Side chain edits in a minibinder against a bacterial Fido domain protein

The target is a bacterial Fido domain-containing protein, or possibly one domain of it: MKVEYLELEDVIELHDQALKDFGGIQGREPGKLEAKLALPMSGYGDFERYPSIEEKASVYLYEMASGHCFSDGNKRTSFLSTFTFLDLNGFDLVVEDEEVYRFVLSVANDKTRPPFEEVVLWIRKHTHKRFDIHANKE

The starting design is a minibinder of 84 residues: MKEIEEILDRLEKEFAGYAKVVFKIALRAAPKDPPKDVALELLVRALKILRWASQDSPEFVKALSEGIAEAERLRDKAFEERVQ

The two are predicted to dock like this:
């Protein structure tokens, strides 16, 4: 299975647009961001540390929401990155909009952050792999 | 697609940049020159992603929900025209 990963330029462009629209202090840690974007691909040879799409998405969410790759807008960028990644790889989130928002806020907050394994379980529970694009009837 | 550009332009003052970037990324995985209904489905998905990220702004949620509904209507119309 070929996974469609986010590119560094995609994430920077998403974040820069967030700052234009919502304001905030510009600033980024480019080495830190690049390292975070490589984590979903982690492994040795044929071994993958995060083999499923849901686990990879959880890595994006966990690392970007809790990391400080940017001076501002980390939560919003983590939303956009994670859910764009899921969409690119054929997964839909089926959950109320406010529940998604509250969950991402909990991951972003040091006092409320769940363990990574619970992030994986949440994403698995609330995502469904899409079928044929023409058969997408709900 | 002029309809997609019109929806994005209307959202310009609020979230046009987000939606355009997310839509551009989604198009990367799509076949070249997708049918109109497929392109509109990609736009719907991009706008929903943006709405999730915008829950702290009721005005943006309202604008995005209206854009999503319009895009869904156009997608369904385009699908019906294509399958006839």
């Amino acid at each position: 299975m070929k996974v469609e990963y986010l590119e560094l330029e995609d994430v920077i462009e998403l974040h820069d647009q967030a700052l234009k629209d919502f304001g905030g202090i510009q600033g980024r840690e480019p080495g830190k961001l690049e390292a975070k974007l490589a984590l979903p691909m982690s492994g040795y040879g044929d071994f993958e540390r995060y083999p499923s799409i849901e686990e990879k998405a959880s890595v994006y969410l966990y690392e970007m929401a809790s990391g400080h790759c940017f001076s501002d807008g980390n939560k919003r960028t983590s939303f956009l990155s994670t859910f764009t990644f899921l969409d690119l790889n054929g997964f839909d989130l089926v959950v109320e909009d406010e529940e998604v928002y509250r969950f991402v806020l909990s991951v972003a907050n040091d006092k409320t952050r769940p363990p990574f394994e619970e992030v994986v379980l949440w994403i698995r529970k609330h995502t469904h792999k899409r079928f044929d694009i023409h058969a997408n009837k709900e | 697609m002029k309809e997609i550009e019109e929806i994005l332009d209307r959202l310009e003052k609020e979230f046009a940049g987000y939606a355009k970037v997310v839509f551009k990324i989604a198009l990367r995985a799509a076949p070249k020159d997708p049918p109109k209904d497929v392109a509109l489905e990609l736009l719907v998905r991009a706008l929903k992603i943006l709405r999730w990220a915008s829950q702290d702004s009721p005005e943006f949620v309202k604008a995005l929900s209206e854009g999503i509904a319009e895009a869904e209507r156009l997608r369904d119309k385009a699908f019906e025209e294509r399958v006839q």

The site is mostly helical. It combines hydrophobic target residues, including Leu14, Phe22, Phe79, Leu80 and Phe83, with charged ones such as Asp10, Glu13, Asp21, Arg76 and Asp97. The binder meets this surface mainly through its second and third helices.

All structures and outcomes here come from computational prediction, and none has been measured in an experiment. Each step edits the running best, the top-ranked design up to that point, and is compared with it.

Step 1 changes binder Trp52 to Ala and Phe60 to Lys. Trp52, in helix 3, lies against target Leu93, Asp97 and Val100 and hydrogen bonds to Asp97, while Phe60, in helix 4, rests on target Phe22. Compared with the starting design, the pair produces far tighter predicted binding, and both edits are carried forward.

Ala52 sits against target Phe79 and Asp97, and Lys60 keeps the Phe22 contact while adding a salt bridge to target Asp21. Less bulk may let helix 3 settle, and lysine offers both a hydrocarbon stem and a complementary charge, but this step cannot divide the credit.

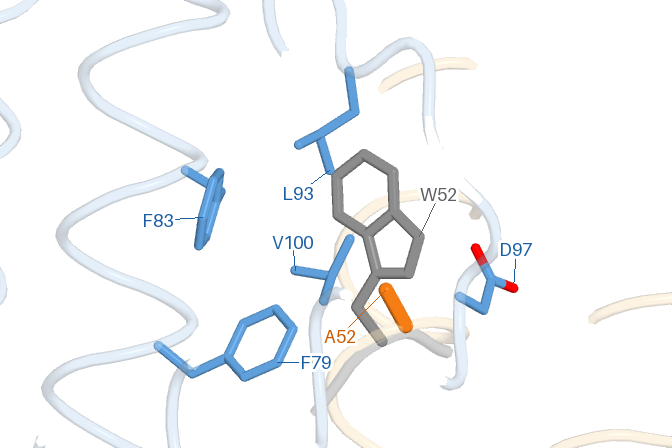
Binder Trp52 to Ala near target Phe79, Leu93, Asp97 and Val100, with the old side chain gray, the new one orange and target residues blue. The close-ups each come from a single predicted structure, whose polar contacts are dashed; some don't hold up in repeat predictions, and the text doesn't count them.

Step 2 changes binder Arg51, which reaches from helix 3 to form a salt bridge with target Asp97, to Leu. Bearing this substitution, the binder is predicted to bind less strongly, so the running best stands. Leu51 finds no stable partner on the target, and losing the charge pair is the likely cost.

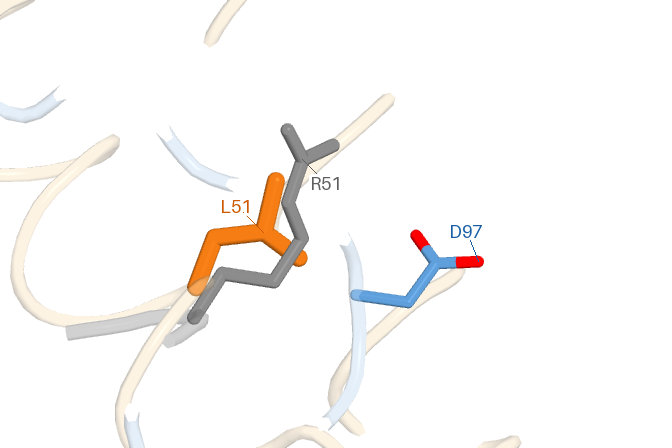
Binder Arg51 to Leu beside target Asp97.

Step 3 changes binder Ala52, in contact with target Phe79 and Asp97, to Phe. The edit greatly weakens predicted affinity and is dropped. Phe52 keeps both neighbors and reaches target Leu93, while binder Gln55 loses touch with target Glu98. The ring probably crowds a spot better suited to a small residue, which suggests that removing tryptophan contributed in step 1.

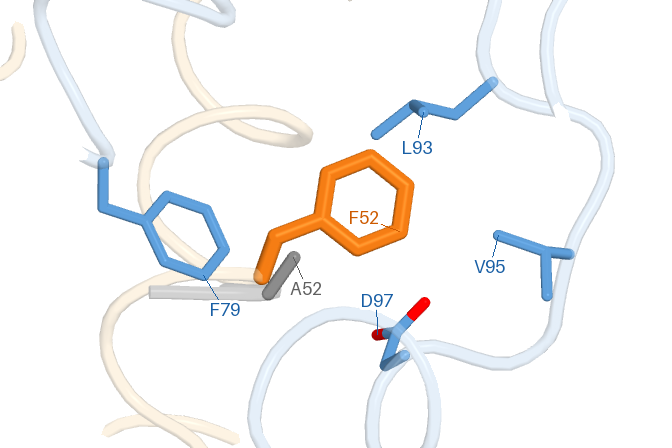
Binder Ala52 to Phe among target Phe79, Leu93, Val95 and Asp97.

Step 4 changes binder Arg28 to Lys and Arg51 to Gly. Arg28, in helix 2, forms salt bridges with target Glu7 and Asp10, and Arg51 pairs with target Asp97. The modelled complex holds together less tightly than the running best, and neither edit is kept. Lys28 preserves its salt bridges, whereas Gly51 only grazes Asp97. Position 51 is the likelier cause, given step 2, and glycine may also destabilize the helix.

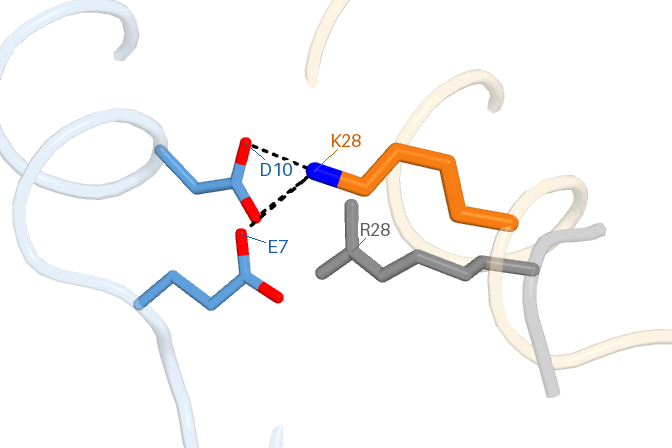
Binder Arg28 to Lys beside target Glu7 and Asp10.

Step 5 changes binder Tyr18 to Met. In the running best, this helix 2 tyrosine touches target Gln17, Ala18, Asp21, Arg76 and Leu80 and hydrogen bonds to the backbone of Ala18. In terms of predicted binding, the variant is about on par with the running best, which stays. Met18 lies against target Gln17, Ala18, Asp21 and Phe22, so a flexible nonpolar chain can apparently stand in for the ring and its hydrogen bond.

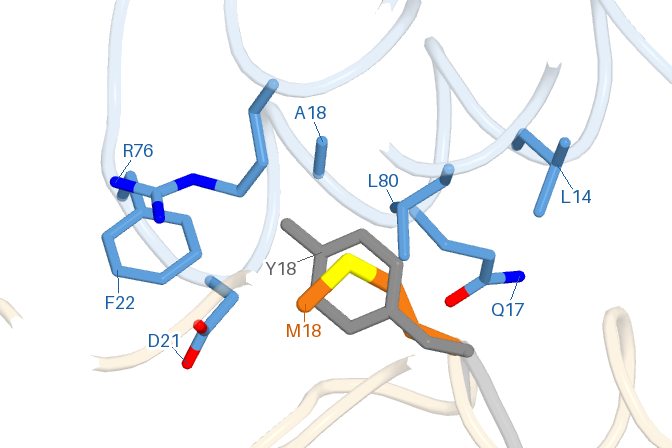
Binder Tyr18 to Met near target Gln17, Ala18, Asp21, Phe22, Arg76 and Leu80.

Step 6 changes the same binder residue, Tyr18, to Leu, again giving up the hydrogen bond to target Ala18. With this edit, the binder is predicted to bind more tightly, and it becomes the running best.

Leu18 nestles among target Leu14, Gln17, Ala18 and Leu80, and its backbone hydrogen bonds to target Asp21. Binder Phe15 also gains contact with target Asp21 and Phe22, and binder Ser54 with Phe22. A compact, branched side chain seems to fit between the target's leucines better than tyrosine or methionine, neither of which packs against Leu14.

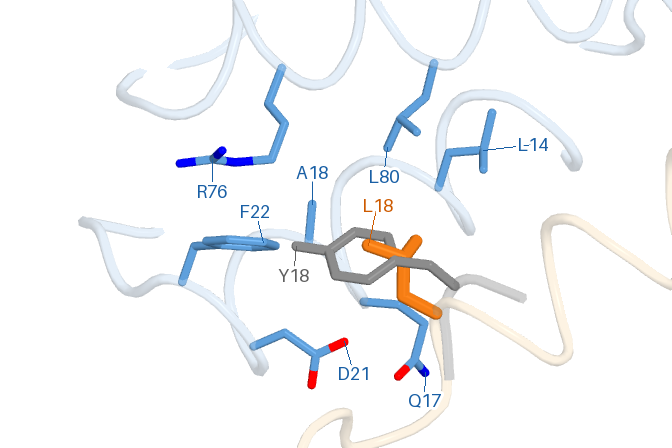
Binder Tyr18 to Leu near target Leu14, Gln17, Ala18, Asp21 and Leu80.

Step 7 changes binder Arg51 to Val and Ala52 to Arg. Arg51 pairs with target Asp97, and Ala52 touches both that residue and target Phe79. Together the edits produce looser predicted binding and are set aside. Val51 hardly reaches Asp97, but Arg52 takes over the salt bridge and hydrogen bonds to the backbone of target Leu93 and Val95. These bonds apparently cannot make up for losing Arg51 and putting bulk back at position 52.

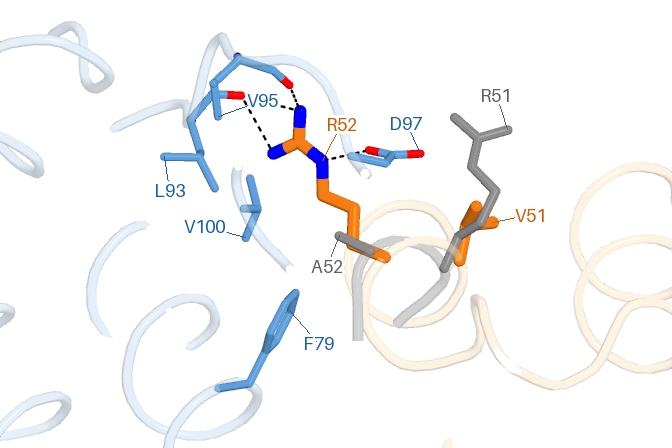
Binder Ala52 to Arg and Arg51 to Val near target Phe79, Leu93, Val95 and Asp97.

Step 8 changes binder Asp56 to Trp. From the loop after helix 3, the aspartate forms a salt bridge with target Arg76 and leans on target Tyr101. Bearing tryptophan, the binder is expected to bind far less strongly, so Asp56 stays. Trp56 touches target Phe22, Arg76 and Tyr101 but cannot balance the arginine's charge. Binder Gly17 and Leu18 also lose backbone hydrogen bonds to the target, suggesting that the large ring disturbs the wider fit.

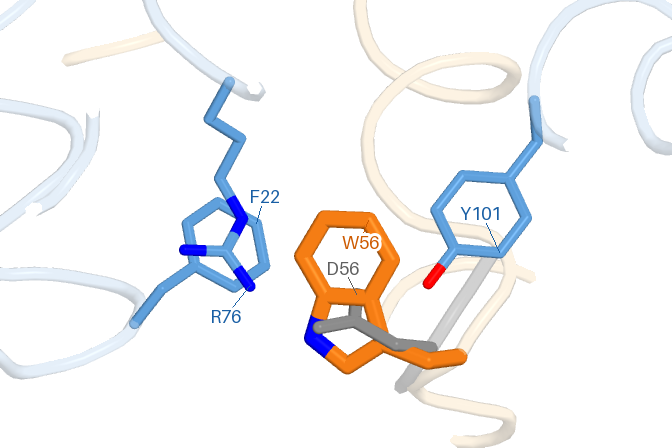
Binder Asp56 to Trp among target Phe22, Arg76 and Tyr101.

Step 9 changes binder Leu50, a helix 3 residue that only brushes target Leu80, to Tyr. This weakens computed affinity and is not kept. Tyr50 hydrogen bonds to target Asp21 and meets target Phe22, but binder Phe15 loses Phe22, and binder Ala16 and Gly17 lose backbone hydrogen bonds to target Asp21 and Gln17. The tyrosine may be competing for a patch that the binder already uses.

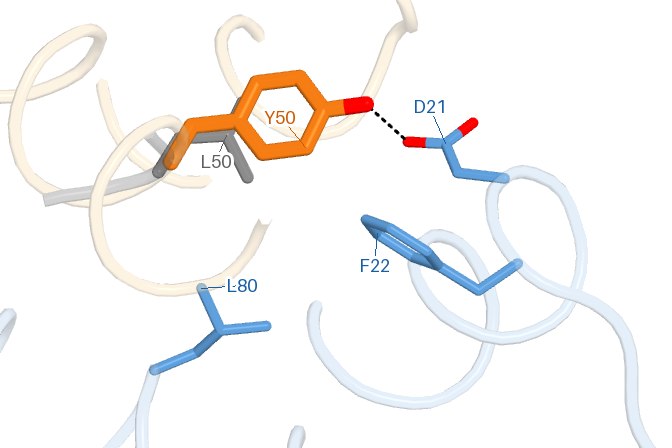
Binder Leu50 to Tyr near target Asp21, Phe22 and Leu80.

Step 10 changes binder Pro35 to Tyr and Ile49 to His. Pro35 lies in a loop with no lasting target contact, while Ile49, in helix 3, presses on target Phe83 and Asp87. The resulting complex is predicted to be far less tight than the running best, and both edits are dropped.

Tyr35 remains off the interface and His49 keeps the same neighbors, so the contacts do not explain the loss. A polar histidine may suit Phe83 poorly, or the loop may depend on proline's rigidity.

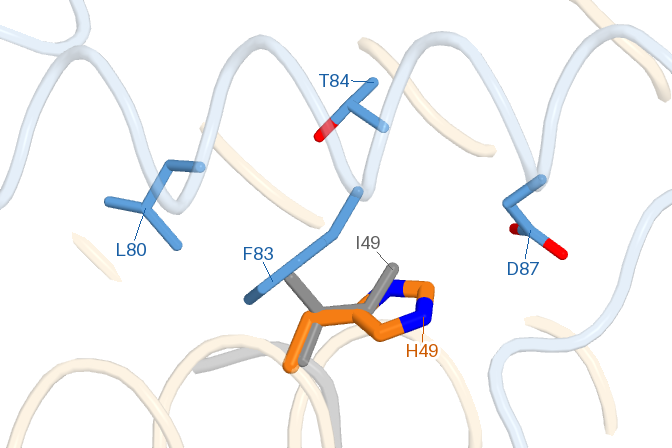
Binder Ile49 to His near target Leu80, Phe83, Thr84 and Asp87.

Step 11 changes binder Ala26 to His and Ala53 to Trp. Ala26, in helix 2, skims target Asp87 and Leu88. Ala53, in helix 3, tucks against target Phe79 and Leu80, its backbone hydrogen bonded to target Arg76. In predicted binding, the variant is far inferior to the running best, which stands.

His26 hydrogen bonds to Asp87. Trp53 spreads across target Phe22, Lys75, Arg76, Phe79 and Tyr101, but lacks alanine's backbone hydrogen bond and Leu80 contact. Overfilling a snug position is a plausible cause, though His26 may share the blame.

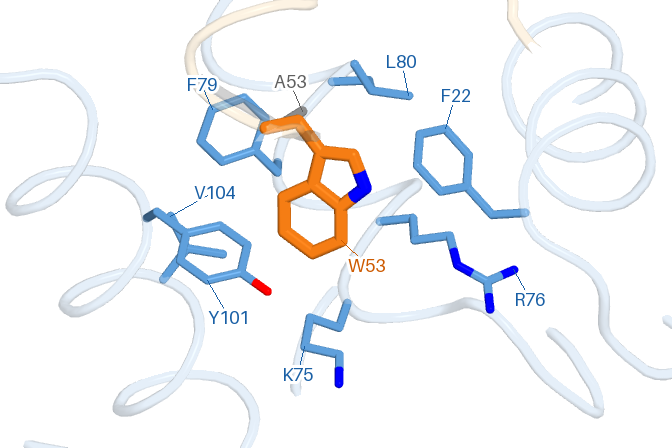
Binder Ala53 to Trp among target Phe22, Lys75, Arg76, Phe79, Leu80 and Tyr101.

Step 12 changes binder Arg28 to Lys on its own. In the current running best, the arginine pairs with target Asp10 and hydrogen bonds to the backbone of target Tyr5. With lysine, the modelled binder appears to bind about as tightly, and Arg28 stays. Lys28 forms salt bridges with target Glu7 and Asp10. Either positive residue seems to serve, which strengthens the case that Gly51 caused the loss in step 4.

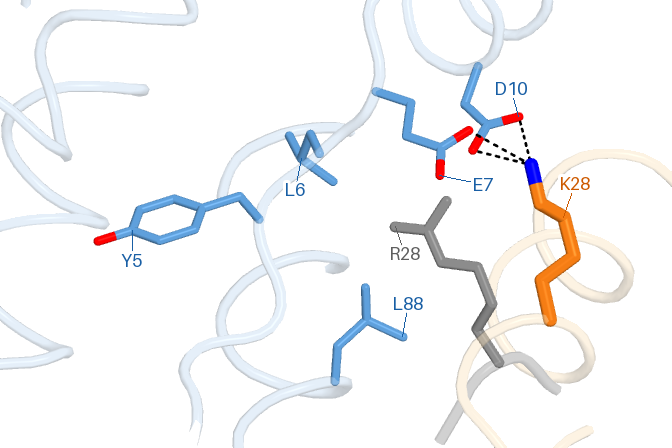
Binder Arg28 to Lys near target Tyr5, Glu7 and Asp10.

Step 13 changes the binder's own Phe79, in helix 4, to Ile. Its ring rests on target Asn136, near the end of that chain. The edit produces roughly equivalent predicted binding and is not adopted. Ile79 makes no persistent target contact, suggesting that this peripheral interaction is worth little.

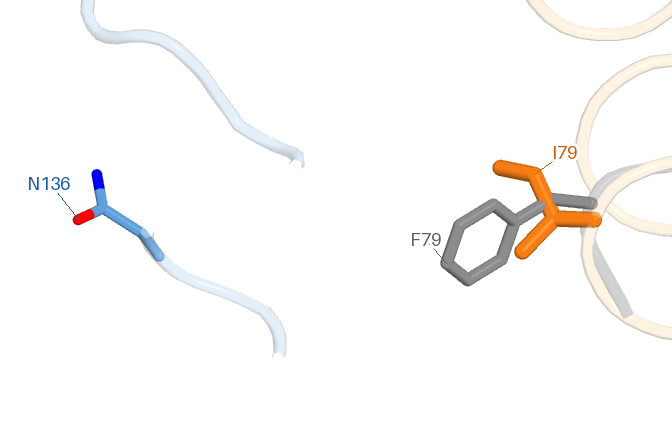
Binder Phe79 to Ile beside target Asn136.

Step 14 changes binder Phe79 to Ser, replacing the ring against target Asn136 with a small polar group. Bearing serine, the binder has essentially unchanged predicted binding strength, and the running best remains. Ser79 also leaves the target, and binder Leu18 loses its backbone hydrogen bond to target Asp21 without evident cost. Neither size nor polarity seems to matter much at position 79.

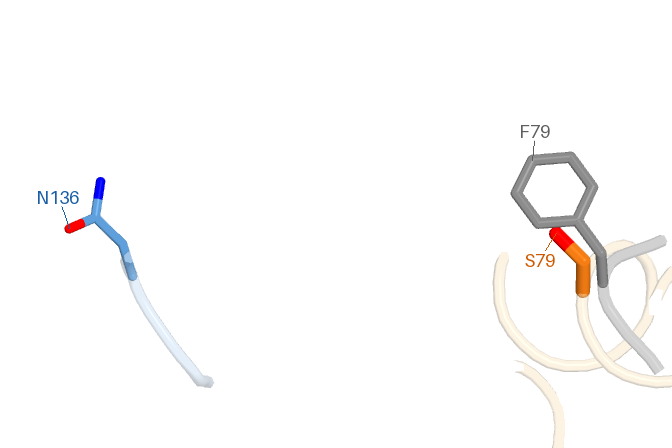
Binder Phe79 to Ser beside target Asn136.

Step 15 changes binder Arg28 to Lys and Gln55 to Gly. Arg28 engages target Tyr5 and Asp10, while Gln55, in the loop after helix 3, lies across target Asp97, Glu98 and Tyr101. The pair weakens predicted affinity and is discarded.

Lys28 again pairs with target Glu7 and Asp10, but Gly55 holds none of glutamine's contacts, and binder Ala52 slips from Asp97. Since Lys28 alone was neutral on this same design, the missing glutamine side chain is the probable cause.

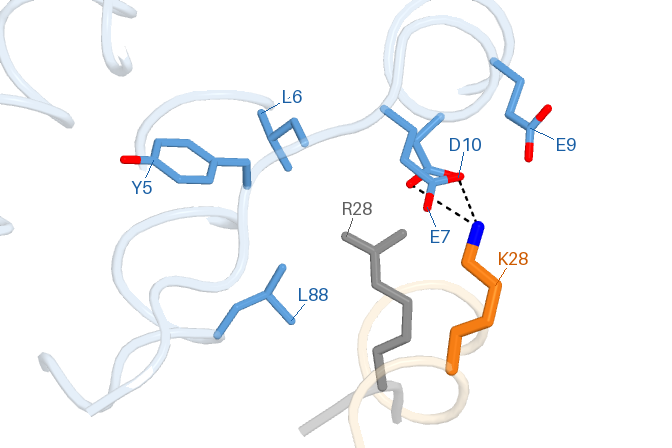
Binder Arg28 to Lys near target Tyr5, Glu7, Glu9 and Asp10.

Step 16 changes binder Phe15 to Gly. The phenylalanine sits in the loop before helix 2, against target Asp21 and Phe22. This complex is predicted to be tighter than the running best, and the edit is carried forward.

Gly15 scarcely touches Asp21, but its neighbors rearrange. The backbone of binder Gly17 trades its hydrogen bond to target Gln17 for one to Asp21, replacing binder Ala16 there, and binder Leu18 now reaches Phe22. Removing the ring, or adding glycine's flexibility, may let the start of helix 2 seat better.

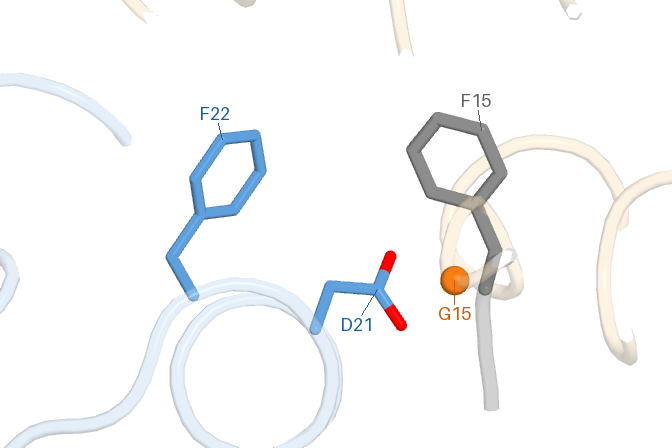
Binder Phe15 to Gly beside target Asp21 and Phe22.

Step 17 changes binder Leu18 to Lys and Arg45 to Lys. Leu18 is surrounded by target Leu14, Gln17, Ala18, Phe22 and Leu80, while Arg45, in helix 3, touches target Asp87 and the similarly charged Arg130. With both edits, the binder is predicted to bind far less tightly, and neither is kept.

Lys18 finds a salt bridge to target Asp16 but gives up Gln17, Ala18 and Phe22, and the backbone hydrogen bonds from binder positions 17 and 18 to target Asp21 disappear. Lys45 pairs with target Asp92 and remains near Arg130. A charge in leucine's largely nonpolar niche is the likelier problem, although neither edit is tested alone.

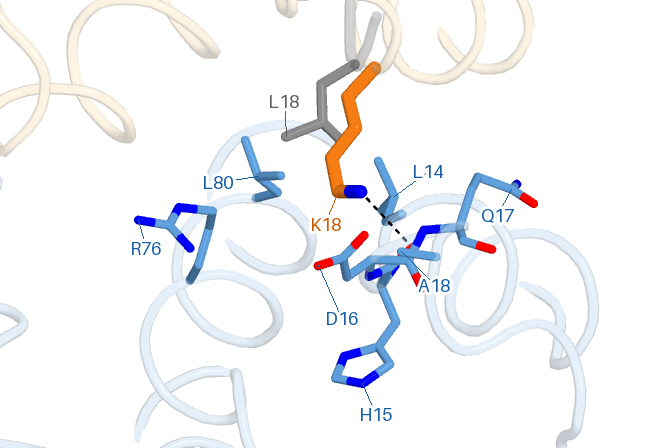
Binder Leu18 to Lys near target Leu14, Asp16, Gln17, Ala18 and Leu80.

The best design overall comes from step 16 and ranks far above the start in predicted binding. It carries Phe15 to Gly, Tyr18 to Leu, Trp52 to Ala and Phe60 to Lys: MKEIEEILDRLEKEGAGLAKVVFKIALRAAPKDPPKDVALELLVRALKILRAASQDSPEKVKALSEGIAEAERLRDKAFEERVQ

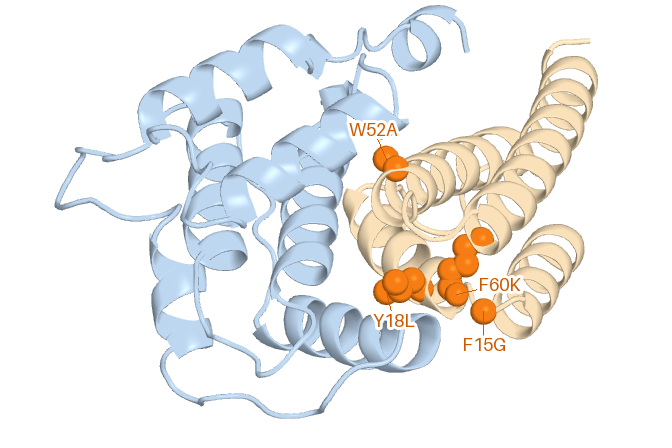
The whole final complex, with the target pale blue, the binder pale orange and the side chains that differ from the start as orange spheres.

Against this target, the predictions favor a compact nonpolar center. Leucine does best of the residues tried at binder position 18, among target Leu14, Phe22 and Leu80, with glycine preferred to phenylalanine nearby at 15. Alanine is favored at binder position 52, facing target Phe79. Binder Ala53 and Ile49 also look worth keeping, though that evidence comes from paired edits. Binder Val21 and Ile25 extend the packing, and Lys24 pairs with target Glu13, but these go untested.

Around that center, the predictions favor complementary charges: binder Arg51 for target Asp97, binder Asp56 for target Arg76, and arginine or lysine at binder position 28 for target Asp10. Binder Lys60 near target Asp21 fits the pattern, although its effect is never isolated. Binder Gln55 seems to add useful packing, while binder position 79 tolerates quite different side chains.

The changes to avoid are bulk at binder position 52, large aromatic rings at 50, 56 and probably 53, loss of the salt bridges at 51 and 56, and probably charged or polar residues at 18 and 49. Several lower-ranked variants make new contacts while disturbing existing ones, so the predictions favor side chains that fit the available space and leave the neighboring interactions intact.